# Shaping a minibinder to an actinomycete acyl dehydratase

A tryptophan on a surface loop is the most distinctive residue of this site on the target, an acyl dehydratase from Actinomycetes. Several hydrophobic side chains of a 91-residue minibinder gather around its ring. All structures and binding effects described here come from computation rather than measurement.

Target sequence: MTAPAPGVGDPLPSFSVVADEVRLFCYSALTWNPHRIHYDAPYAVEREGYPGLVVHGPFMSGLLLRGAQQWVAGRGRITGARSRSSVPAFSGESLTFVGEVTGVDGDLAELSVRLLRSDGAAACEGTVHVRLTCPSSSTPGSTPCTPPSGR

Starting binder sequence: DEDFFEEFFDLFRDPDDFDFNSDSGPLYLLLYFDRILEQGLSPEIVKEFIKQLKKIHKSGKIFKDLSPEERDKRYNIILSLFYELLSRLER

In silico complex, binder last:
């Protein structure tokens, strides 16, 4: 079964993740991040005054890229992205990925993506650029998909 | 390998705030770590990360903006996180 051709305004599939303490601990080890706010709950709460462990910015960016990659689903590849962590998220929160197609131009698509806290605030948000293996449906009957030559 | 870790350390510079431009290398590192966290870590994978950590620390090629003392302090903390992780996986 093939995905329908993308159009501006199309929503990306949603999902939710809980960033539990075990995941945050593993992420700190894997990313060589020694900051105690991510894995030492007494430190984060008592010394820094956070309501719990702080979720890493790159952890959240990785979730944005997961959502974009799931949308791509073999019909293209991610060629670039930009993201920003704007408000903190904390261990135990449910973080929800949402996204939509914001641009389509030939074999290029642009996605807007966000990771929402339970209160609806975007803890992380960004833009993802995709090159499709076949042009969008806006050009039906196009010649076989050929990657653009070296532009 | 060492190219993998060099790109990773650019992302590691300021772990609480990231704003990065498009570049497929760093993006695929983020996807890689997301995937292995979802799949779970094996003791063998953790042992390989420990091996690479020791090799890169010995090379002197990372955290060049830190003093040697701060570099060793960071290394020892990260190494202890890996050994704690390994201990949890092997019980």

Mutant 1. The binder takes serine in place of Asn21, a loop residue with no lasting target contact, and methionine in place of Leu81, which rests in helix 4 against target Phe25, Ser28, Ala29 and Tyr39. Given these substitutions, the mutant is expected to surpass the starting design in binding, and both are kept. Met81 meets the same residues, while Ser21 grazes the target strand from Thr79 to Arg82. Flexible methionine may fit its patch better, but neither substitution can be credited alone.

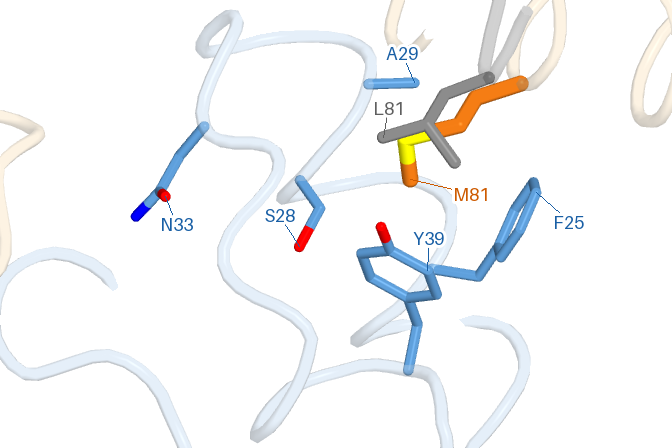
Methionine (orange) in place of binder Leu81 (gray), with target Phe25, Ser28, Ala29, Asn33 and Tyr39 (blue). Only one of the repeated predictions is pictured each time, with dashes for its possible hydrogen bonds; a bond that most other predictions lack is treated as absent in the text.

Mutant 2. Glutamine goes in place of Arg13, a loop residue with no regular partner on the target. Of the two, the best design so far and this mutant, the better predicted binder is the mutant, so Gln13 is carried forward. It brushes target Thr31, Trp32, Asn33 and Pro34. A shorter, neutral side chain capable of hydrogen bonding may suit this uncharged stretch better than arginine.

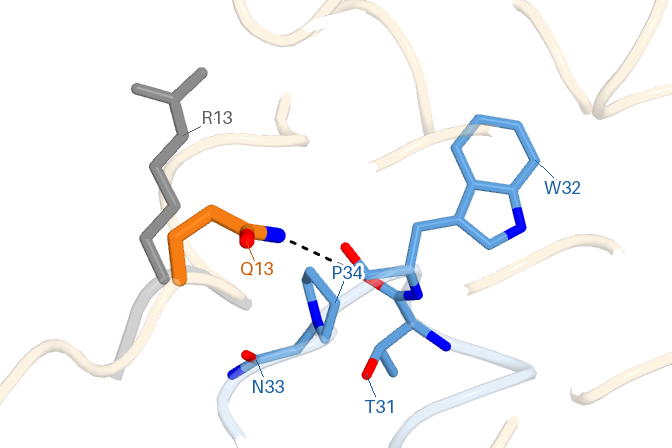
Glutamine in place of binder Arg13, with target Thr31, Trp32, Asn33 and Pro34.

Mutant 3. Methionine goes in place of Gln13, which lightly touches the target from Thr31 to Pro34. For this mutant, the modelled interface binds worse, and glutamine stays. Met13 finds no lasting contact. Because methionine is also neutral and similar in length, the comparison suggests that glutamine's polar amide is useful here.

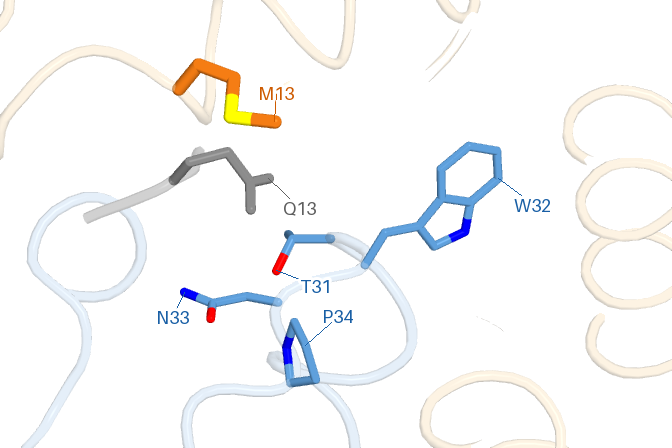
Methionine in place of binder Gln13, with target Thr31, Trp32, Asn33 and Pro34.

Mutant 4. Helix 4 takes phenylalanine in place of Leu85, which lies against target Phe25 and Cys26. So edited, the binder is predicted to hold the target less strongly, and leucine is retained. Phe85 reaches the same residues, so the contacts leave the loss unexplained, although a rigid ring may be harder to accommodate.

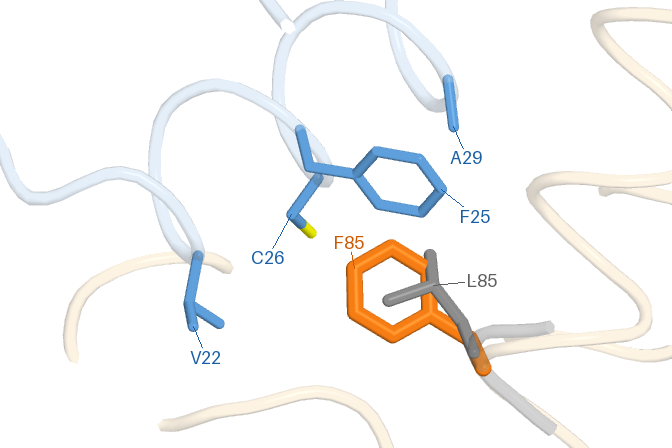
Phenylalanine in place of binder Leu85, with target Val22, Phe25, Cys26 and Ala29.

Mutant 5. Helix 2 takes serine in place of Asp34, which forms a salt bridge with target Arg66. Computed affinity roughly matches that of the best design so far, which keeps its aspartate. Ser34 only skims target Gly62, Leu63 and Arg66. The salt bridge seems dispensable, perhaps because binder Glu38 can also pair with that arginine.

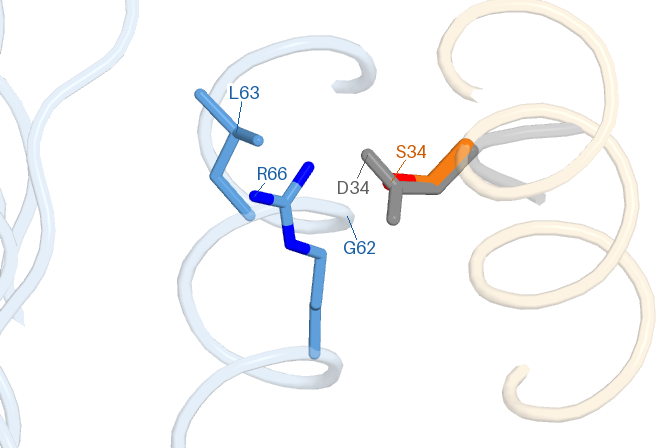
Serine in place of binder Asp34, with target Gly62, Leu63 and Arg66.

Mutant 6. Phenylalanine goes in place of Leu53, a helix 3 residue touching target Trp32. The substitution appears inconsequential for predicted binding and is not adopted. Phe53 still meets the tryptophan, and contacts appear elsewhere, including binder Phe12 with target Tyr27. Leucine apparently supplies enough hydrophobic surface already.

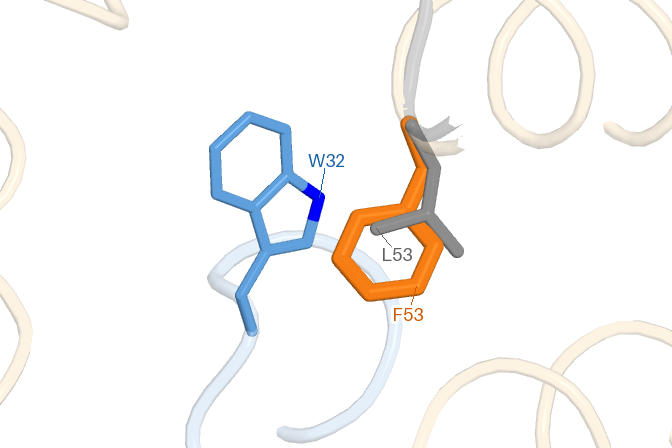
Phenylalanine in place of binder Leu53, with target Trp32.

Mutant 7. Asparagine goes in place of Leu37, which extends from helix 2 to target Cys26, Tyr27 and Phe59. Given this substitution, the mutant is expected to fall far short of the best design so far in binding, and it is set aside. It cannot be placed reliably on the target, so its contacts are unknown. A likely cause is the cost of burying a polar amide against a largely nonpolar patch.

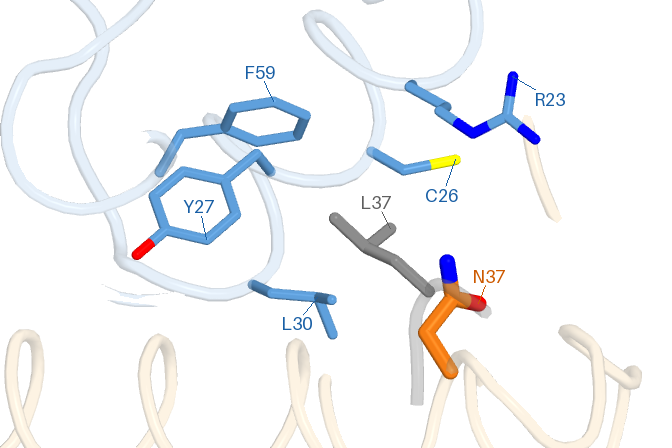
Asparagine in place of binder Leu37, laid onto the earlier design's pose, with target Arg23, Cys26, Tyr27, Leu30 and Phe59.

Mutant 8. Methionine goes in place of Phe20, a loop residue whose backbone hydrogen bonds to that of target Ala81. For this mutant, the interface is predicted to bind far worse, so phenylalanine remains. Met20 preserves the bond, but binder Phe12 loses its backbone hydrogen bond to target Asn33, and binder Phe18 parts from target Pro58. The ring at position 20 may brace the surrounding segment of the binder.

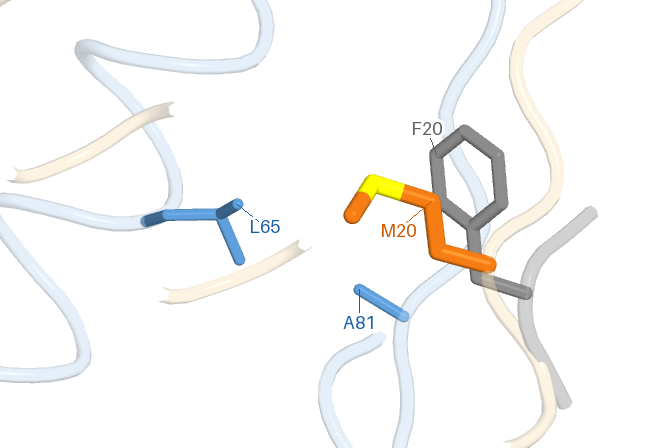
Methionine in place of binder Phe20, with target Leu65 and Ala81.

Mutant 9. Helix 3 takes leucine in place of Phe49, which sits against target Leu30. Between this mutant and the best design so far, the better predicted binder is the latter, which stands. Leu49 scarcely reaches Leu30, and binder Phe82 loses contact with target Leu30 and Trp32. The smaller side chain probably loosens this hydrophobic cluster.

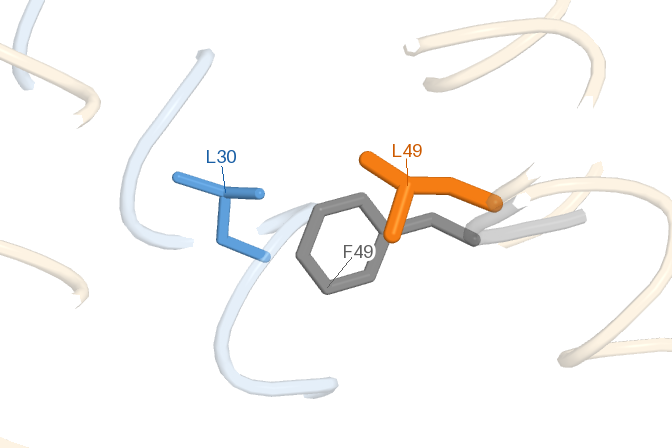
Leucine in place of binder Phe49, with target Leu30.

Mutant 10. The binder takes proline in place of Asp34, the partner of target Arg66, and tyrosine in place of Phe49, the neighbor of target Leu30. With both changes, it is predicted to bind far less strongly, and neither is kept. No dependable bound arrangement emerges. Proline could disrupt helix 2, or tyrosine could bury an unpaired hydroxyl, but their effects cannot be separated. Since serine is tolerated at position 34, losing the charge is an unlikely explanation.

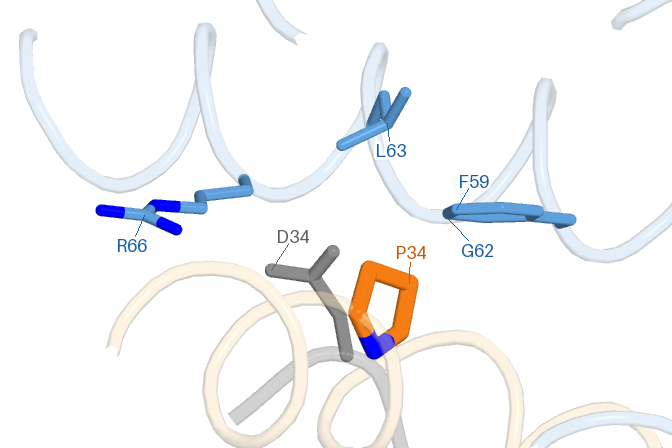
Proline in place of binder Asp34, with target Phe59, Gly62, Leu63 and Arg66.

Mutant 11. The binder's strand takes glutamine in place of Asp17, which lies against target Arg84. Predicted affinity drops sharply relative to the best design so far, and aspartate stays. The mutant's position on the target is too uncertain to assign contacts. Attraction between the carboxylate and the arginine plausibly helps align the binder's strand with the target's.

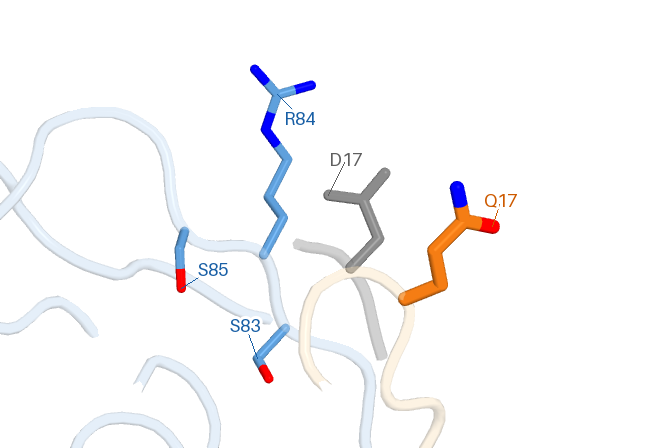
Glutamine in place of binder Asp17, with target Ser83, Arg84 and Ser85.

Mutant 12. Leucine goes in place of Phe9, which meets target Trp32 from helix 1. The substitution appears to make little difference to modelled binding and is not carried forward. Leu9 still touches the tryptophan, while binder Phe82 loses it and binder Phe12 gains target Tyr27. As at position 53, either hydrophobic side chain seems adequate.

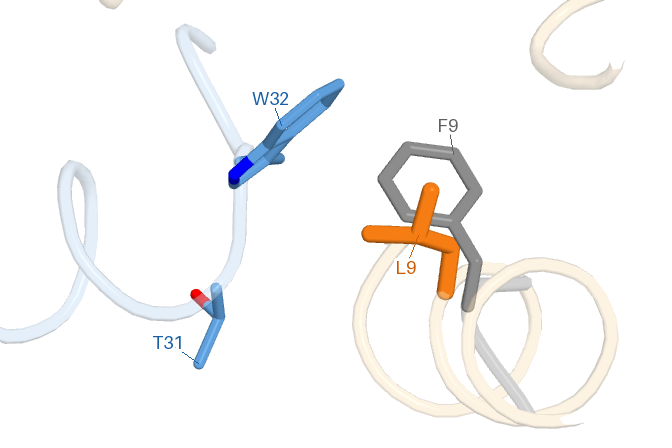
Leucine in place of binder Phe9, with target Thr31 and Trp32.

Mutant 13. Leucine goes in place of Phe82, which meets target Ala29, Leu30 and Trp32 from helix 4. Given this substitution, the mutant is expected to surpass the best design so far in binding, and Leu82 is kept. It holds Ala29 and Leu30 but gives up the tryptophan. Binder Gln52 now reaches target Trp32 and binder Phe63 reaches target Pro34, while binder Ile62 and Leu85 lose target Trp32 and Phe25, respectively. Less bulk may let the neighboring side chains settle more comfortably around the target loop.

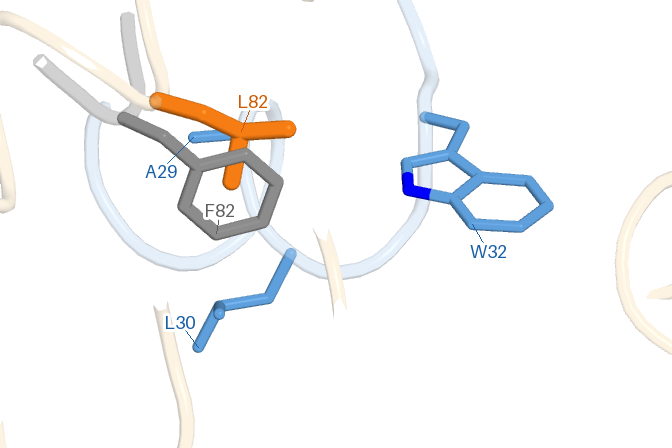
Leucine in place of binder Phe82, with target Ala29, Leu30 and Trp32.

Mutant 14. Valine goes in place of Leu37, which now contacts target Tyr27 and Phe59. Of this mutant and the best design so far, neither is the better predicted binder, so leucine remains. Val37 touches target Arg23 and Tyr27, and binder Ile36 gains target Leu30. Set beside the asparagine result, this suggests that nonpolar character matters more here than exact size.

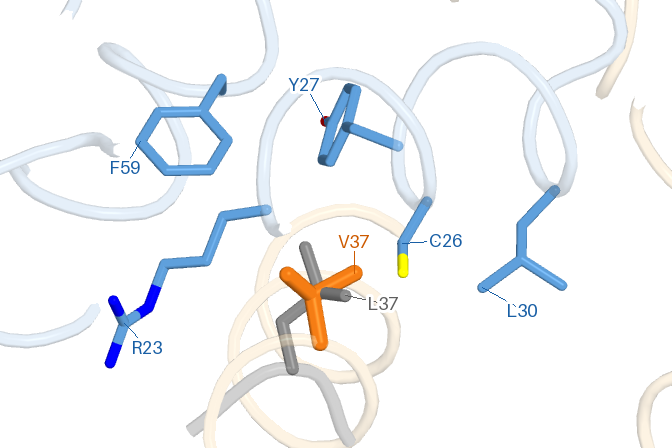
Valine in place of binder Leu37, with target Arg23, Cys26, Tyr27, Leu30 and Phe59.

Mutant 15. Lysine goes in place of Asp16, a loop residue hydrogen bonded backbone to backbone with target Ser85, and valine in place of Asp19, a strand residue against target Arg82. For this mutant, the computed interface binds far worse, and both aspartates stay. Lys16 only grazes Ser85, though Val19 still meets Arg82. Binder Asp17 also loses its packing against target Arg84, and binder Gln13 its hydrogen bond to the backbone of target Trp32. Making this segment less negative probably weakens its attraction to the arginines, but neither substitution can be singled out.

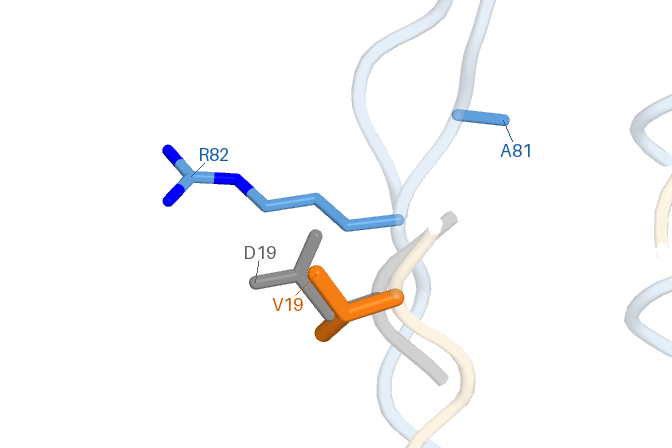
Valine in place of binder Asp19, with target Ala81 and Arg82.

Mutant 16. Alanine goes in place of Ser22, a loop residue without a consistent target contact. So edited, the binder is predicted to bind about as strongly, and serine is retained. Ala22 likewise finds no partner, which may explain the indifference. Binder Tyr28 gains a hydrogen bond to the backbone of target Ile78, without evident benefit.

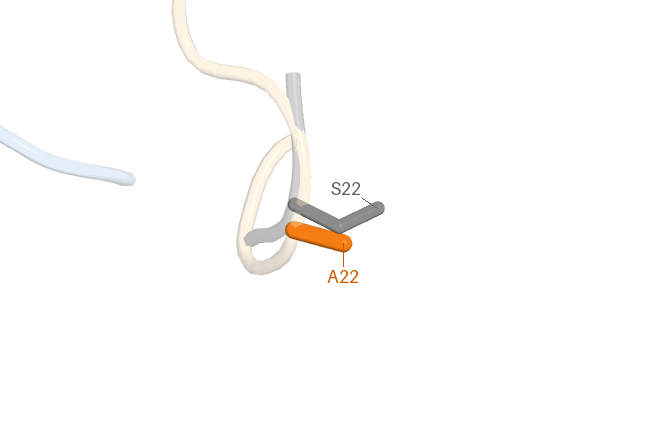
Alanine in place of binder Ser22, with no target residue near enough to be drawn.

The best design overall is mutant 13, which carries Gln13, Ser21, Met81 and Leu82. Its interface is modelled with confidence, and it is predicted to bind far better than the starting design.

Final binder sequence: DEDFFEEFFDLFQDPDDFDFSSDSGPLYLLLYFDRILEQGLSPEIVKEFIKQLKKIHKSGKIFKDLSPEERDKRYNIILSMLYELLSRLER

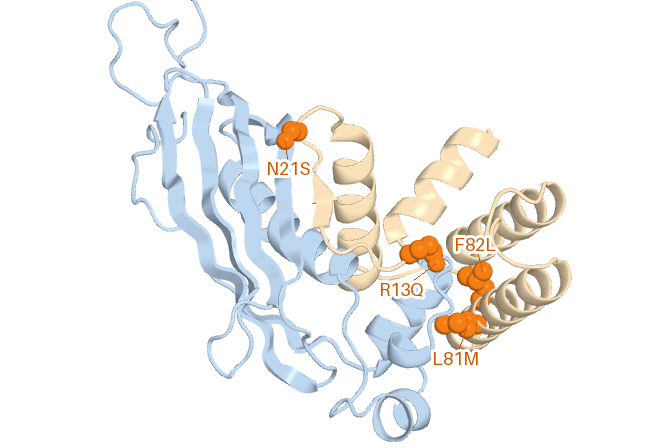
The final complex, with the target pale blue, the binder pale orange and the side chains that differ from the start as orange spheres.

The predictions favor a binder that wraps hydrophobic side chains around the target from Phe25 to Pro34, with fit counting for more than bulk. Binder positions 9 and 53, beside target Trp32, accept leucine or phenylalanine. Of those two, leucine is preferred at 82 and 85 and phenylalanine at 49. Position 37 takes leucine or valine, position 13 favors glutamine, and methionine at 81 is supported only together with serine at 21.

They also favor an acidic segment that pairs its backbone with the target strand from Ala81 to Ser85. Here the binder does best keeping Asp17 opposite target Arg84, the Asp16 and Asp19 pair, and the ring of Phe20, whereas the charge of Asp34 in helix 2 seems optional. The predictions weigh most heavily against removing negative charge from that segment, putting methionine at 20 or a polar amide at 37, and combining proline at 34 with tyrosine at 49.